Biochemist: Which surface does this minibinder cover on its target, a nucleic acid-binding protein from Streptomyces?

The target sequence is MATTYDFPSDLLAGQEELHQVRAELTALLKRLPWSVEPLDGFSDDNGWRKVERPASPGWSADEQAEVEKLRQRERELAVFVSTHRYWSEITGADQVSARSELKRAHETPPAGTPPRDA

The 63-residue binder starts as QYSPLEILRMMALKAKESGNVNLYFLFEDYYDRFKELEEEGFYNKFLEDILEEAIKIFDFFYN

Modelled complex:
């Protein structure tokens, strides 16, 4: 297992943007009402577990458009990464290992860390 | 009857069995993303749209 794959710069940048778009989309969804559609609230309390949701106004047209803009970019990046020609240039177990390393790339320190001395 | 996550997993496995690594990675990505959003507690048409997109892609290649 290689310690680092040499990803094409566009593949690495695409994966990094995908991670950022997904973080932005998740943060946006957390600020929006719990349902896209307008719905009445409800409360169900069975004595030791309580489920409550306030009435939801749904999402405005502007909110739906913003989510769709981010979702469209997410789709484009996910397809770009998954169908990149790099995957056809490596083989077998390296494909799976490299894919896993790429998905974790946002966790890798900047390239100022020296390689292992071996 | 299968849950959305089971459906996504089955599509990924079909792509893997077919030797299509690109589709395998794509459907695994759909599975992981759906699971992340579901775990955050989101319930909405957005999740349904994610599943429907994956189904359209699968249908194009396999049906």
């Amino acid at each position: 297992m290689a310690t680092t794959y040499d990803f094409p710069s566009d593949l690495l940048a695409g994966q990094e943007e995908l991670h950022q778009v997904r973080a932005e989309l998740t943060a946006l969804l957390k600020r929006l009402p719990w349902s896209v559609e307008p719905l009445d609230g409800f409360s169900d309390d069975n004595g030791w577990r309580k489920v409550e949701r306030p009435a939801s106004p749904g999402w405005s047209a502007d909110e739906q458009a913003e989510v769709e803009k981010l979702r469209q970019r997410e789709r484009e990046l996910a397809v770009f990464v998954s169908t990149h020609r790099y995957w056809s240039e490596i083989t077998g177990a390296d494909q799976v290992s490299a894919r896993s390393e790429l998905k974790r790339a946002h966790e890798t320190p900047p390239a100022g860390t020296p390689p292992r001395d071996a | 009857q299968y849950s959305p996550l089971e459906i996504l997993r089955m599509m990924a496995l079909k792509a893997k069995e077919s030797g299509n690594v690109n589709l395998y990675f794509l459907f695994e990505d759909y599975y992981d993303r759906f699971k992340e959003l579901e775990e955050e507690g989101f319930y909405n048409k957005f999740l349904e749209d994610i599943l429907e997109e994956a189904i359209k892609i699968f249908d194009f290649f396999y049906n």

Structural biologist: It covers a mostly helical surface. The binder's second helix runs from target Q95 and S82 past R22 to K30, while its third helix faces target L29, R71 and R75. Everything we say about structures and binding comes from computed predictions, not measurements. Each design is compared with the parent sequence, meaning the best one so far.

Biochemist: What happens with R to F at position 33?

Structural biologist: Binder R33, in the second helix, lies against target R22 despite their like charges, hydrogen bonds to that residue's backbone and to T26, and forms a salt bridge with E74. The design is predicted to bind worse. Phenylalanine rests against target R22, L25 and E74, but that packing probably cannot replace the polar bonds.

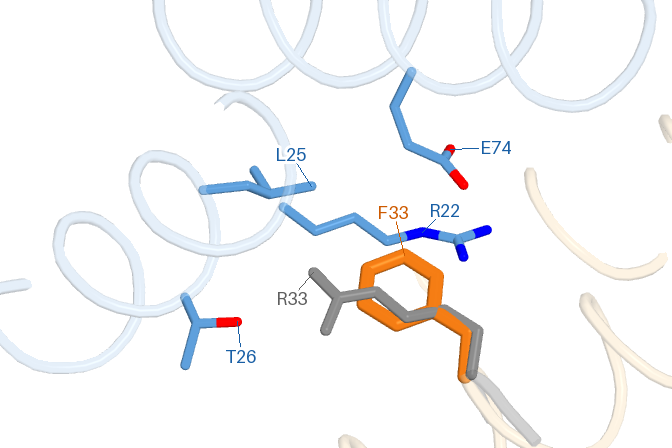
R to F at position 33, with the old side chain gray, the new one orange, and target R22, L25, T26 and E74 blue. Throughout, dashed lines are the polar contacts of just the one model drawn; the description keeps to bonds found in a majority of the models.

Biochemist: And R to E at position 33?

Structural biologist: This reverses the charge beside target R22, T26 and E74. It underperforms in silico. Glutamate pairs with target R71 but sits close to E74, so repulsion and the missing hydrogen bonds may outweigh the new salt bridge.

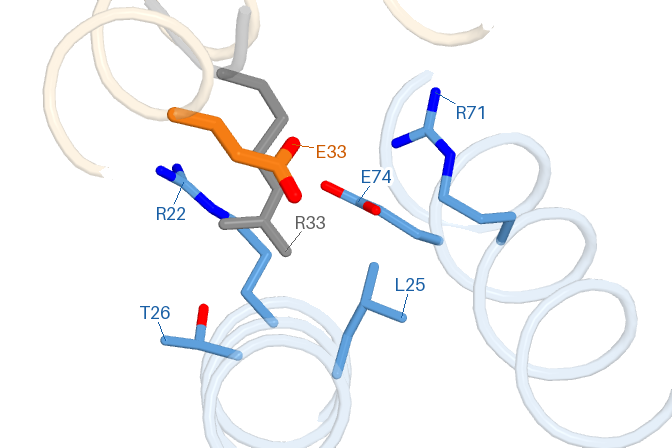
R to E at position 33, with target R22, T26, R71 and E74.

Biochemist: What about Y to S at position 43?

Structural biologist: This loop tyrosine only grazes target W34 and S35. The design is predicted to bind better and becomes the parent sequence. Serine sits against target S35, and its backbone hydrogen bonds to that of W34. A smaller side chain may let the two loops approach.

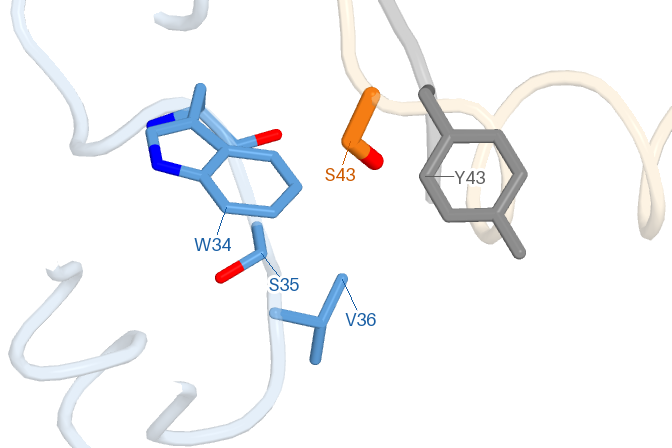
Y to S at position 43, beside target W34, S35 and V36.

Biochemist: How does E to W at position 40 fare?

Structural biologist: Binder E40, late in the second helix, makes a salt bridge with target K30. Predicted binding is far worse. Tryptophan leans on target T26 and K30, and the binder shifts, with its F25 leaving target W87 and Q95. Both added bulk and lost charge could contribute.

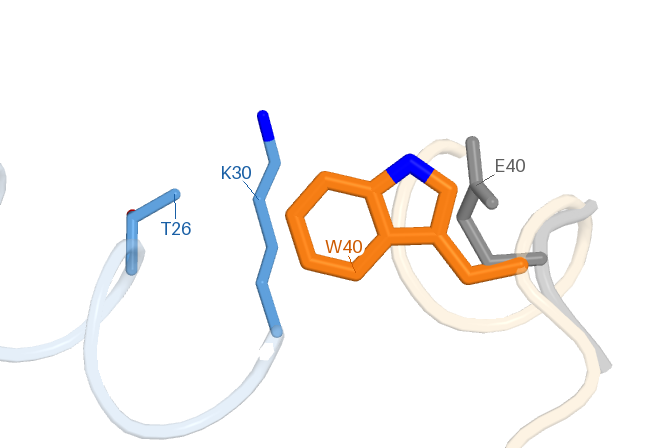
E to W at position 40 near target T26 and K30, with the old binder overlaid on the new pose.

Biochemist: And M to F at position 11?

Structural biologist: Binder M11, in the first helix, has no stable contact with the target. The substitution underperforms in silico. Phenylalanine has none either, so the contacts don't explain the result.

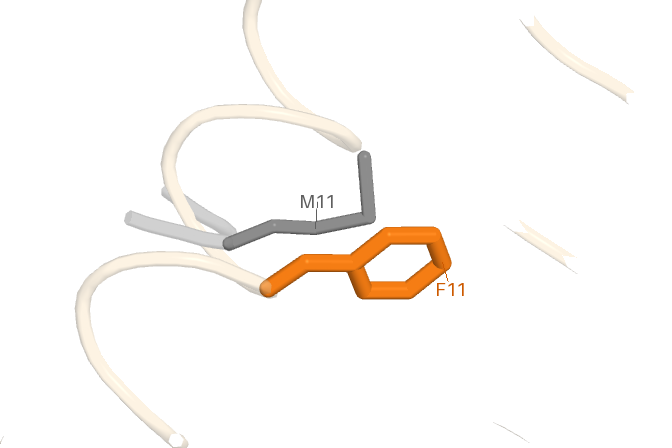
M to F at position 11, with no target residue near enough to draw.

Biochemist: What does E to D at position 53 do?

Structural biologist: Binder E53, in the third helix, forms salt bridges with target R71 and R75 and lies along R75. The design is predicted to bind far worse. Aspartate keeps both bridges but loses the packing, which suggests that glutamate's extra methylene matters beyond its charge.

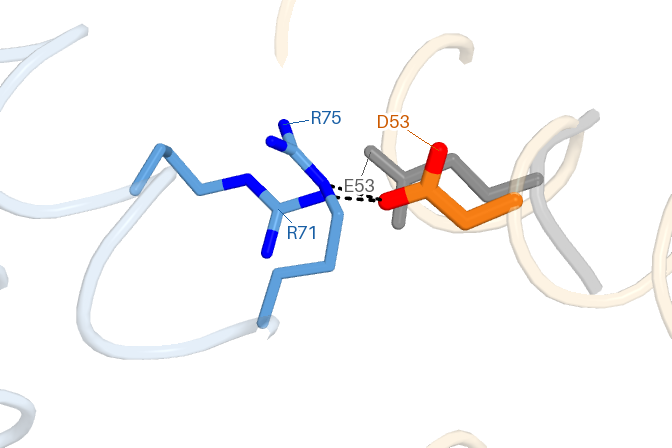
E to D at position 53, facing target R71 and R75.

Biochemist: What about E to V at position 38?

Structural biologist: Binder E38, in the second helix, makes no lasting target contact. Predicted binding is about the same, so the parent sequence stays. Valine finds no partner either, and the backbone bond between binder S43 and target W34 disappears without evident cost.

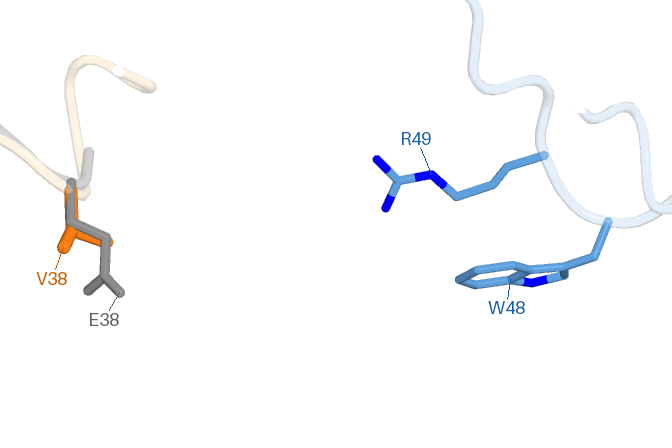
E to V at position 38, with target W48 and R49.

Biochemist: And I to Y at position 50?

Structural biologist: Binder I50, in the third helix, just brushes target R71. This design outperforms the parent sequence in silico and replaces it. Tyrosine packs against target R71 and E74 and hydrogen bonds to E74. Its hydroxyl probably suits this charged patch better than a pure hydrocarbon does.

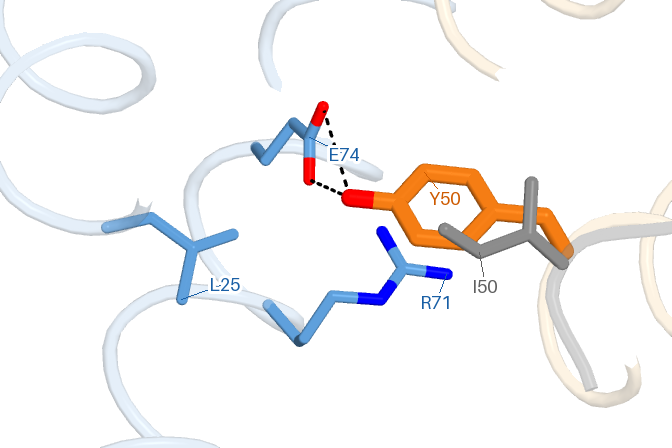
I to Y at position 50, among target L25, R71 and E74.

Biochemist: How about R to I at position 33?

Structural biologist: The arginine still links target R22, T26 and E74. With isoleucine, the design is predicted to bind far worse. No reliable placement of the binder emerges, so I can't describe new contacts. A short, branched hydrocarbon presumably supplies neither arginine's reach nor its polar bonds.

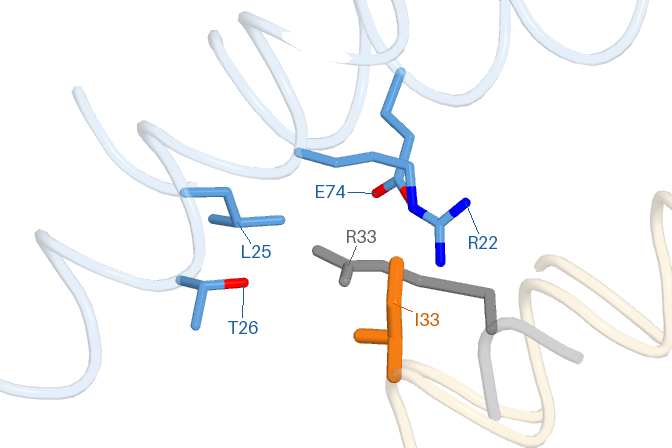
R to I at position 33, with target R22, L25, T26 and E74.

Biochemist: What follows from D to L at position 29?

Structural biologist: Binder D29, in the second helix, pairs with the positive charge of target R22. The design underperforms in silico. Leucine touches target A78 and makes a backbone hydrogen bond with R22, while binder D32 loses a salt bridge to target R99. An acid likely fits these basic surroundings better.

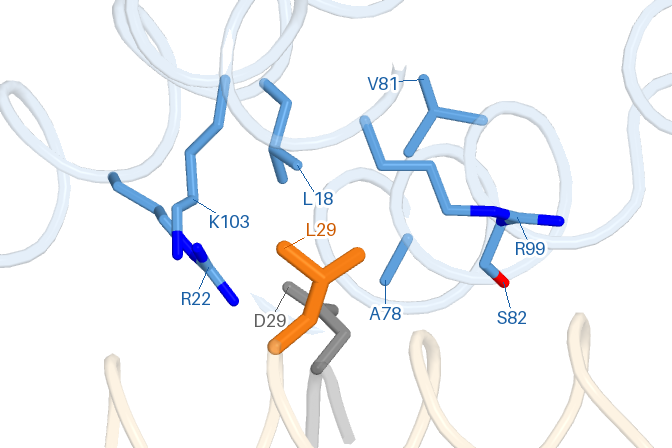
D to L at position 29, with target residues including R22, A78, R99 and K103.

Biochemist: And E to Y at position 53?

Structural biologist: The glutamate bridges target R71 and R75. Predicted binding becomes far worse. Tyrosine lies against target R75 but forms neither salt bridge, and binder E40 loses its bridge to target K30. Taken with the aspartate result, this suggests the site needs both charge and length.

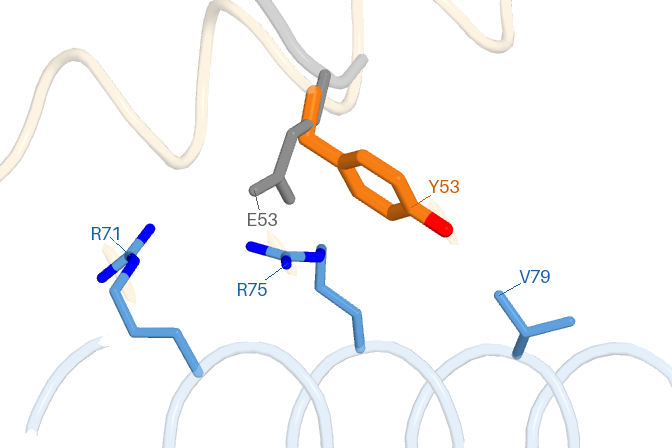
E to Y at position 53, near target R71, R75 and V79.

Biochemist: What about combining Y to D at position 30, R to Y at position 33 and Y to R at position 50?

Structural biologist: Binder Y30, in the second helix, skims target R75. Binder R33 holds target R22, T26 and E74, and binder Y50 meets target R71 and E74. The combination underperforms by a wide margin in silico. The aspartate has no steady partner, the new tyrosine only packs against target R22 and E74, and the new arginine bridges to E74 but approaches the positive R22. Losing binder R33's bonds plausibly contributes, though no substitution can be singled out.

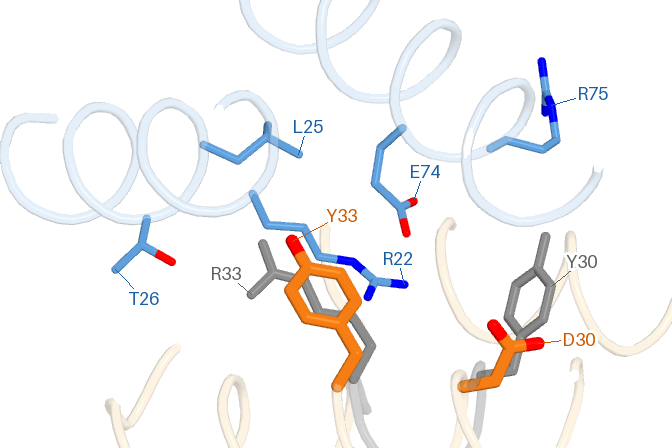
R to Y at position 33 and Y to D at position 30, with target R22, T26, E74 and R75.

Biochemist: And K to S at position 56?

Structural biologist: Binder K56, in the third helix, has no persistent target contact. Predicted binding is essentially unchanged, and lysine stays. Serine doesn't engage the target either, which may be why it matters little.

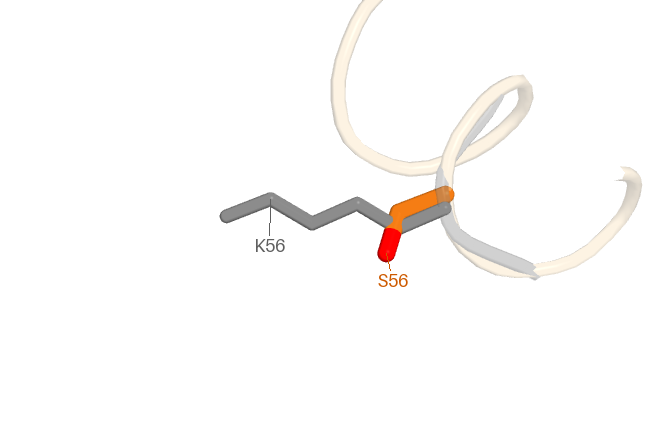
K to S at position 56, with no target residue within drawing range.

Biochemist: How about Q to G at position 1, F to I at position 42 and K to E at position 45?

Structural biologist: The binder's terminal Q1 has no regular partner. Its loop residue F42 covers target T26, L29 and K30, and its K45, in the third helix, touches target V36. The design is predicted to bind better, and all three substitutions carry forward. Glycine stays unengaged, isoleucine keeps target L29 and K30, and glutamate meets target W34 and forms a salt bridge with target R53. That charge pair may help, but the effects aren't separated.

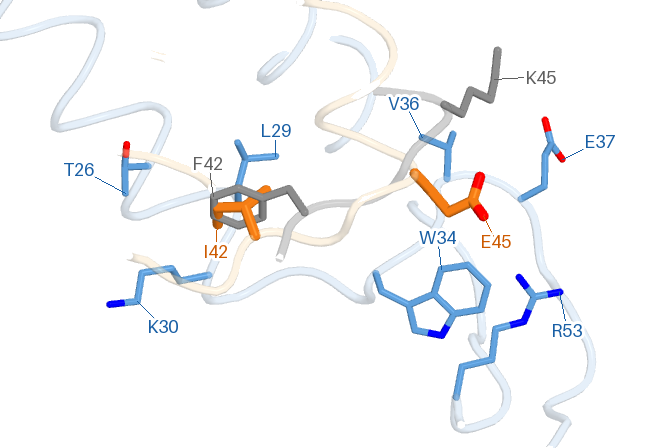
F to I at position 42 and K to E at position 45, with target L29, K30, W34, V36 and R53.

Biochemist: What about V to H at position 21 with F to V at position 46?

Structural biologist: Binder V21, early in the second helix, hardly reaches target Q95, while binder F46, in the third, rests on target L29 and R71. The pair outperforms in silico, giving a new parent sequence. Histidine packs against target Q95, valine against target L29 and W59, and binder N22 gains a hydrogen bond to target R99. The helices may settle more snugly, through either substitution or both.

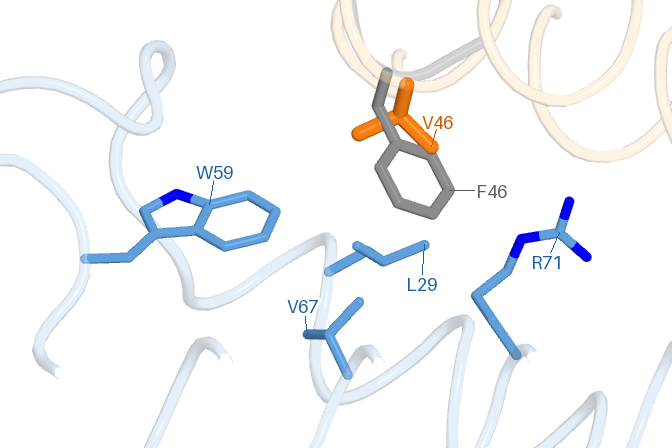
F to V at position 46, among target L29, W59, V67 and R71.

Biochemist: And E to V at position 45 with Y to S at position 50?

Structural biologist: Binder E45 now touches target V36 and hydrogen bonds to its backbone, while binder Y50 engages target R71 and E74. The design performs about equally in silico and isn't kept. Valine lies against target W34 and S35, and serine hydrogen bonds to target R71. The new contacts may offset those lost.

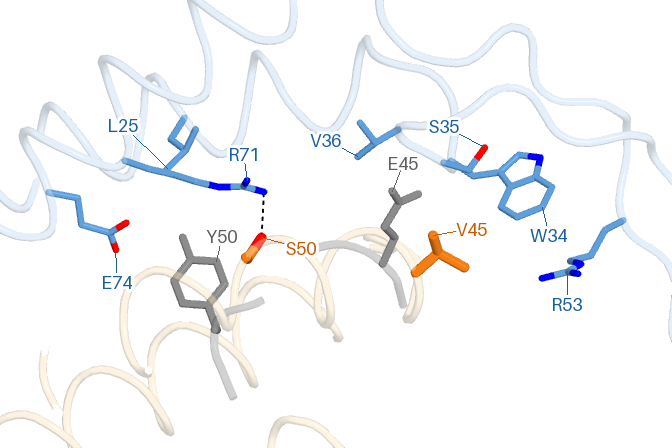
E to V at position 45 and Y to S at position 50, with target W34, S35, V36, R71 and E74.

Biochemist: What does Y to H at position 50 do?

Structural biologist: The tyrosine lies across target R71 and E74, hydrogen bonding to the latter. Predicted binding hardly changes, so the parent sequence stands. Histidine hydrogen bonds to both and packs against target R71, apparently doing much the same job.

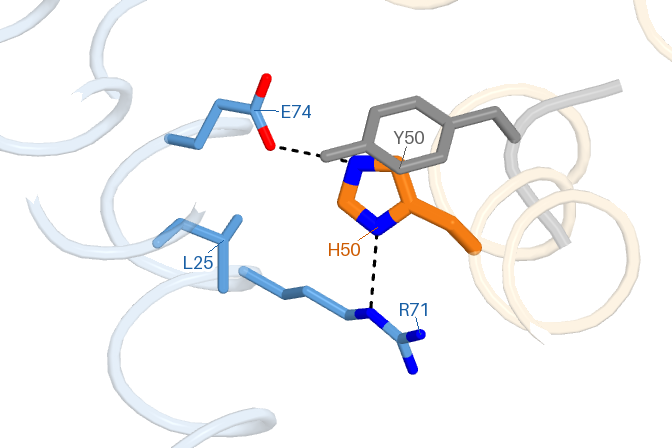
Y to H at position 50, beside target L25, R71 and E74.

Biochemist: And R to G at position 33 with E to K at position 53?

Structural biologist: The arginine ties together target R22, T26 and E74, and the glutamate pairs with target R71 and R75. This design is predicted to bind worse. Glycine keeps no stable contact, and lysine only grazes target R71. Lost salt bridges are a likely cause, though the contacts don't make clear why the penalty is milder than for some single substitutions at these positions.

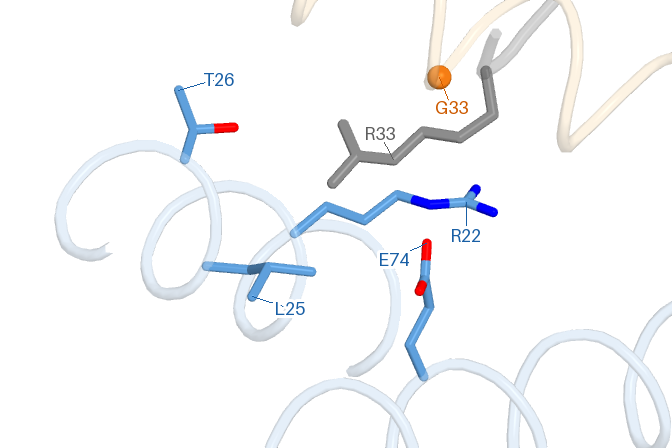
R to G at position 33, with target R22, L25, T26 and E74.

Biochemist: Which design is best overall?

Structural biologist: The one carrying G1, H21, I42, S43, E45, V46 and Y50. It is predicted to bind far better than the starting design, with a confidently modelled interface.

Its sequence is GYSPLEILRMMALKAKESGNHNLYFLFEDYYDRFKELEEEGISNEVLEDYLEEAIKIFDFFYN

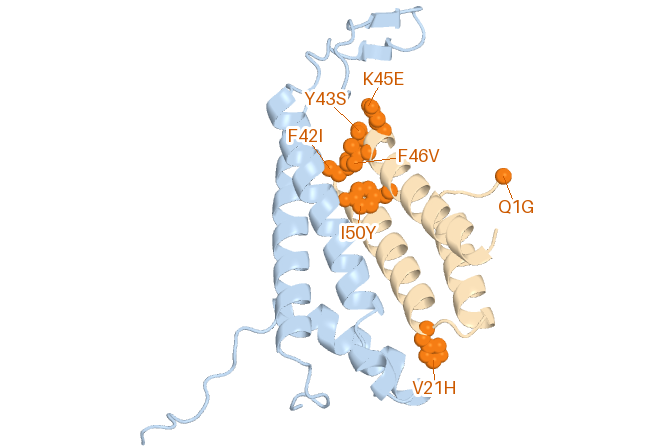
The whole final complex, with the target pale blue, the binder pale orange and side chains that differ from the start as orange spheres.

Biochemist: So what does this target want from a binder?

Structural biologist: The predictions favor well-placed charges. Those are arginine at binder position 33 for target R22, T26 and E74, glutamate at 53 for target R71 and R75, aspartate at 29 for target R22 and K103, and glutamate at 40 for target K30. Binder position 50 seems to prefer a neutral hydrogen-bonding side chain, with tyrosine and histidine comparable.

Near target L29 and the W34 loop, they favor a small residue such as serine at binder position 43. Modest hydrophobic residues at 42 and 46 also fit, although their support comes only from combined substitutions. Binder H21, N22, F25 and L26 cover the other end, around target V79, S82, Q95 and R99, but none is varied alone.

The predictions argue against hydrophobic or acidic replacements for binder R33, shortening or neutralizing E53, leucine at 29, tryptophan at 40 and, even away from the interface, phenylalanine at 11.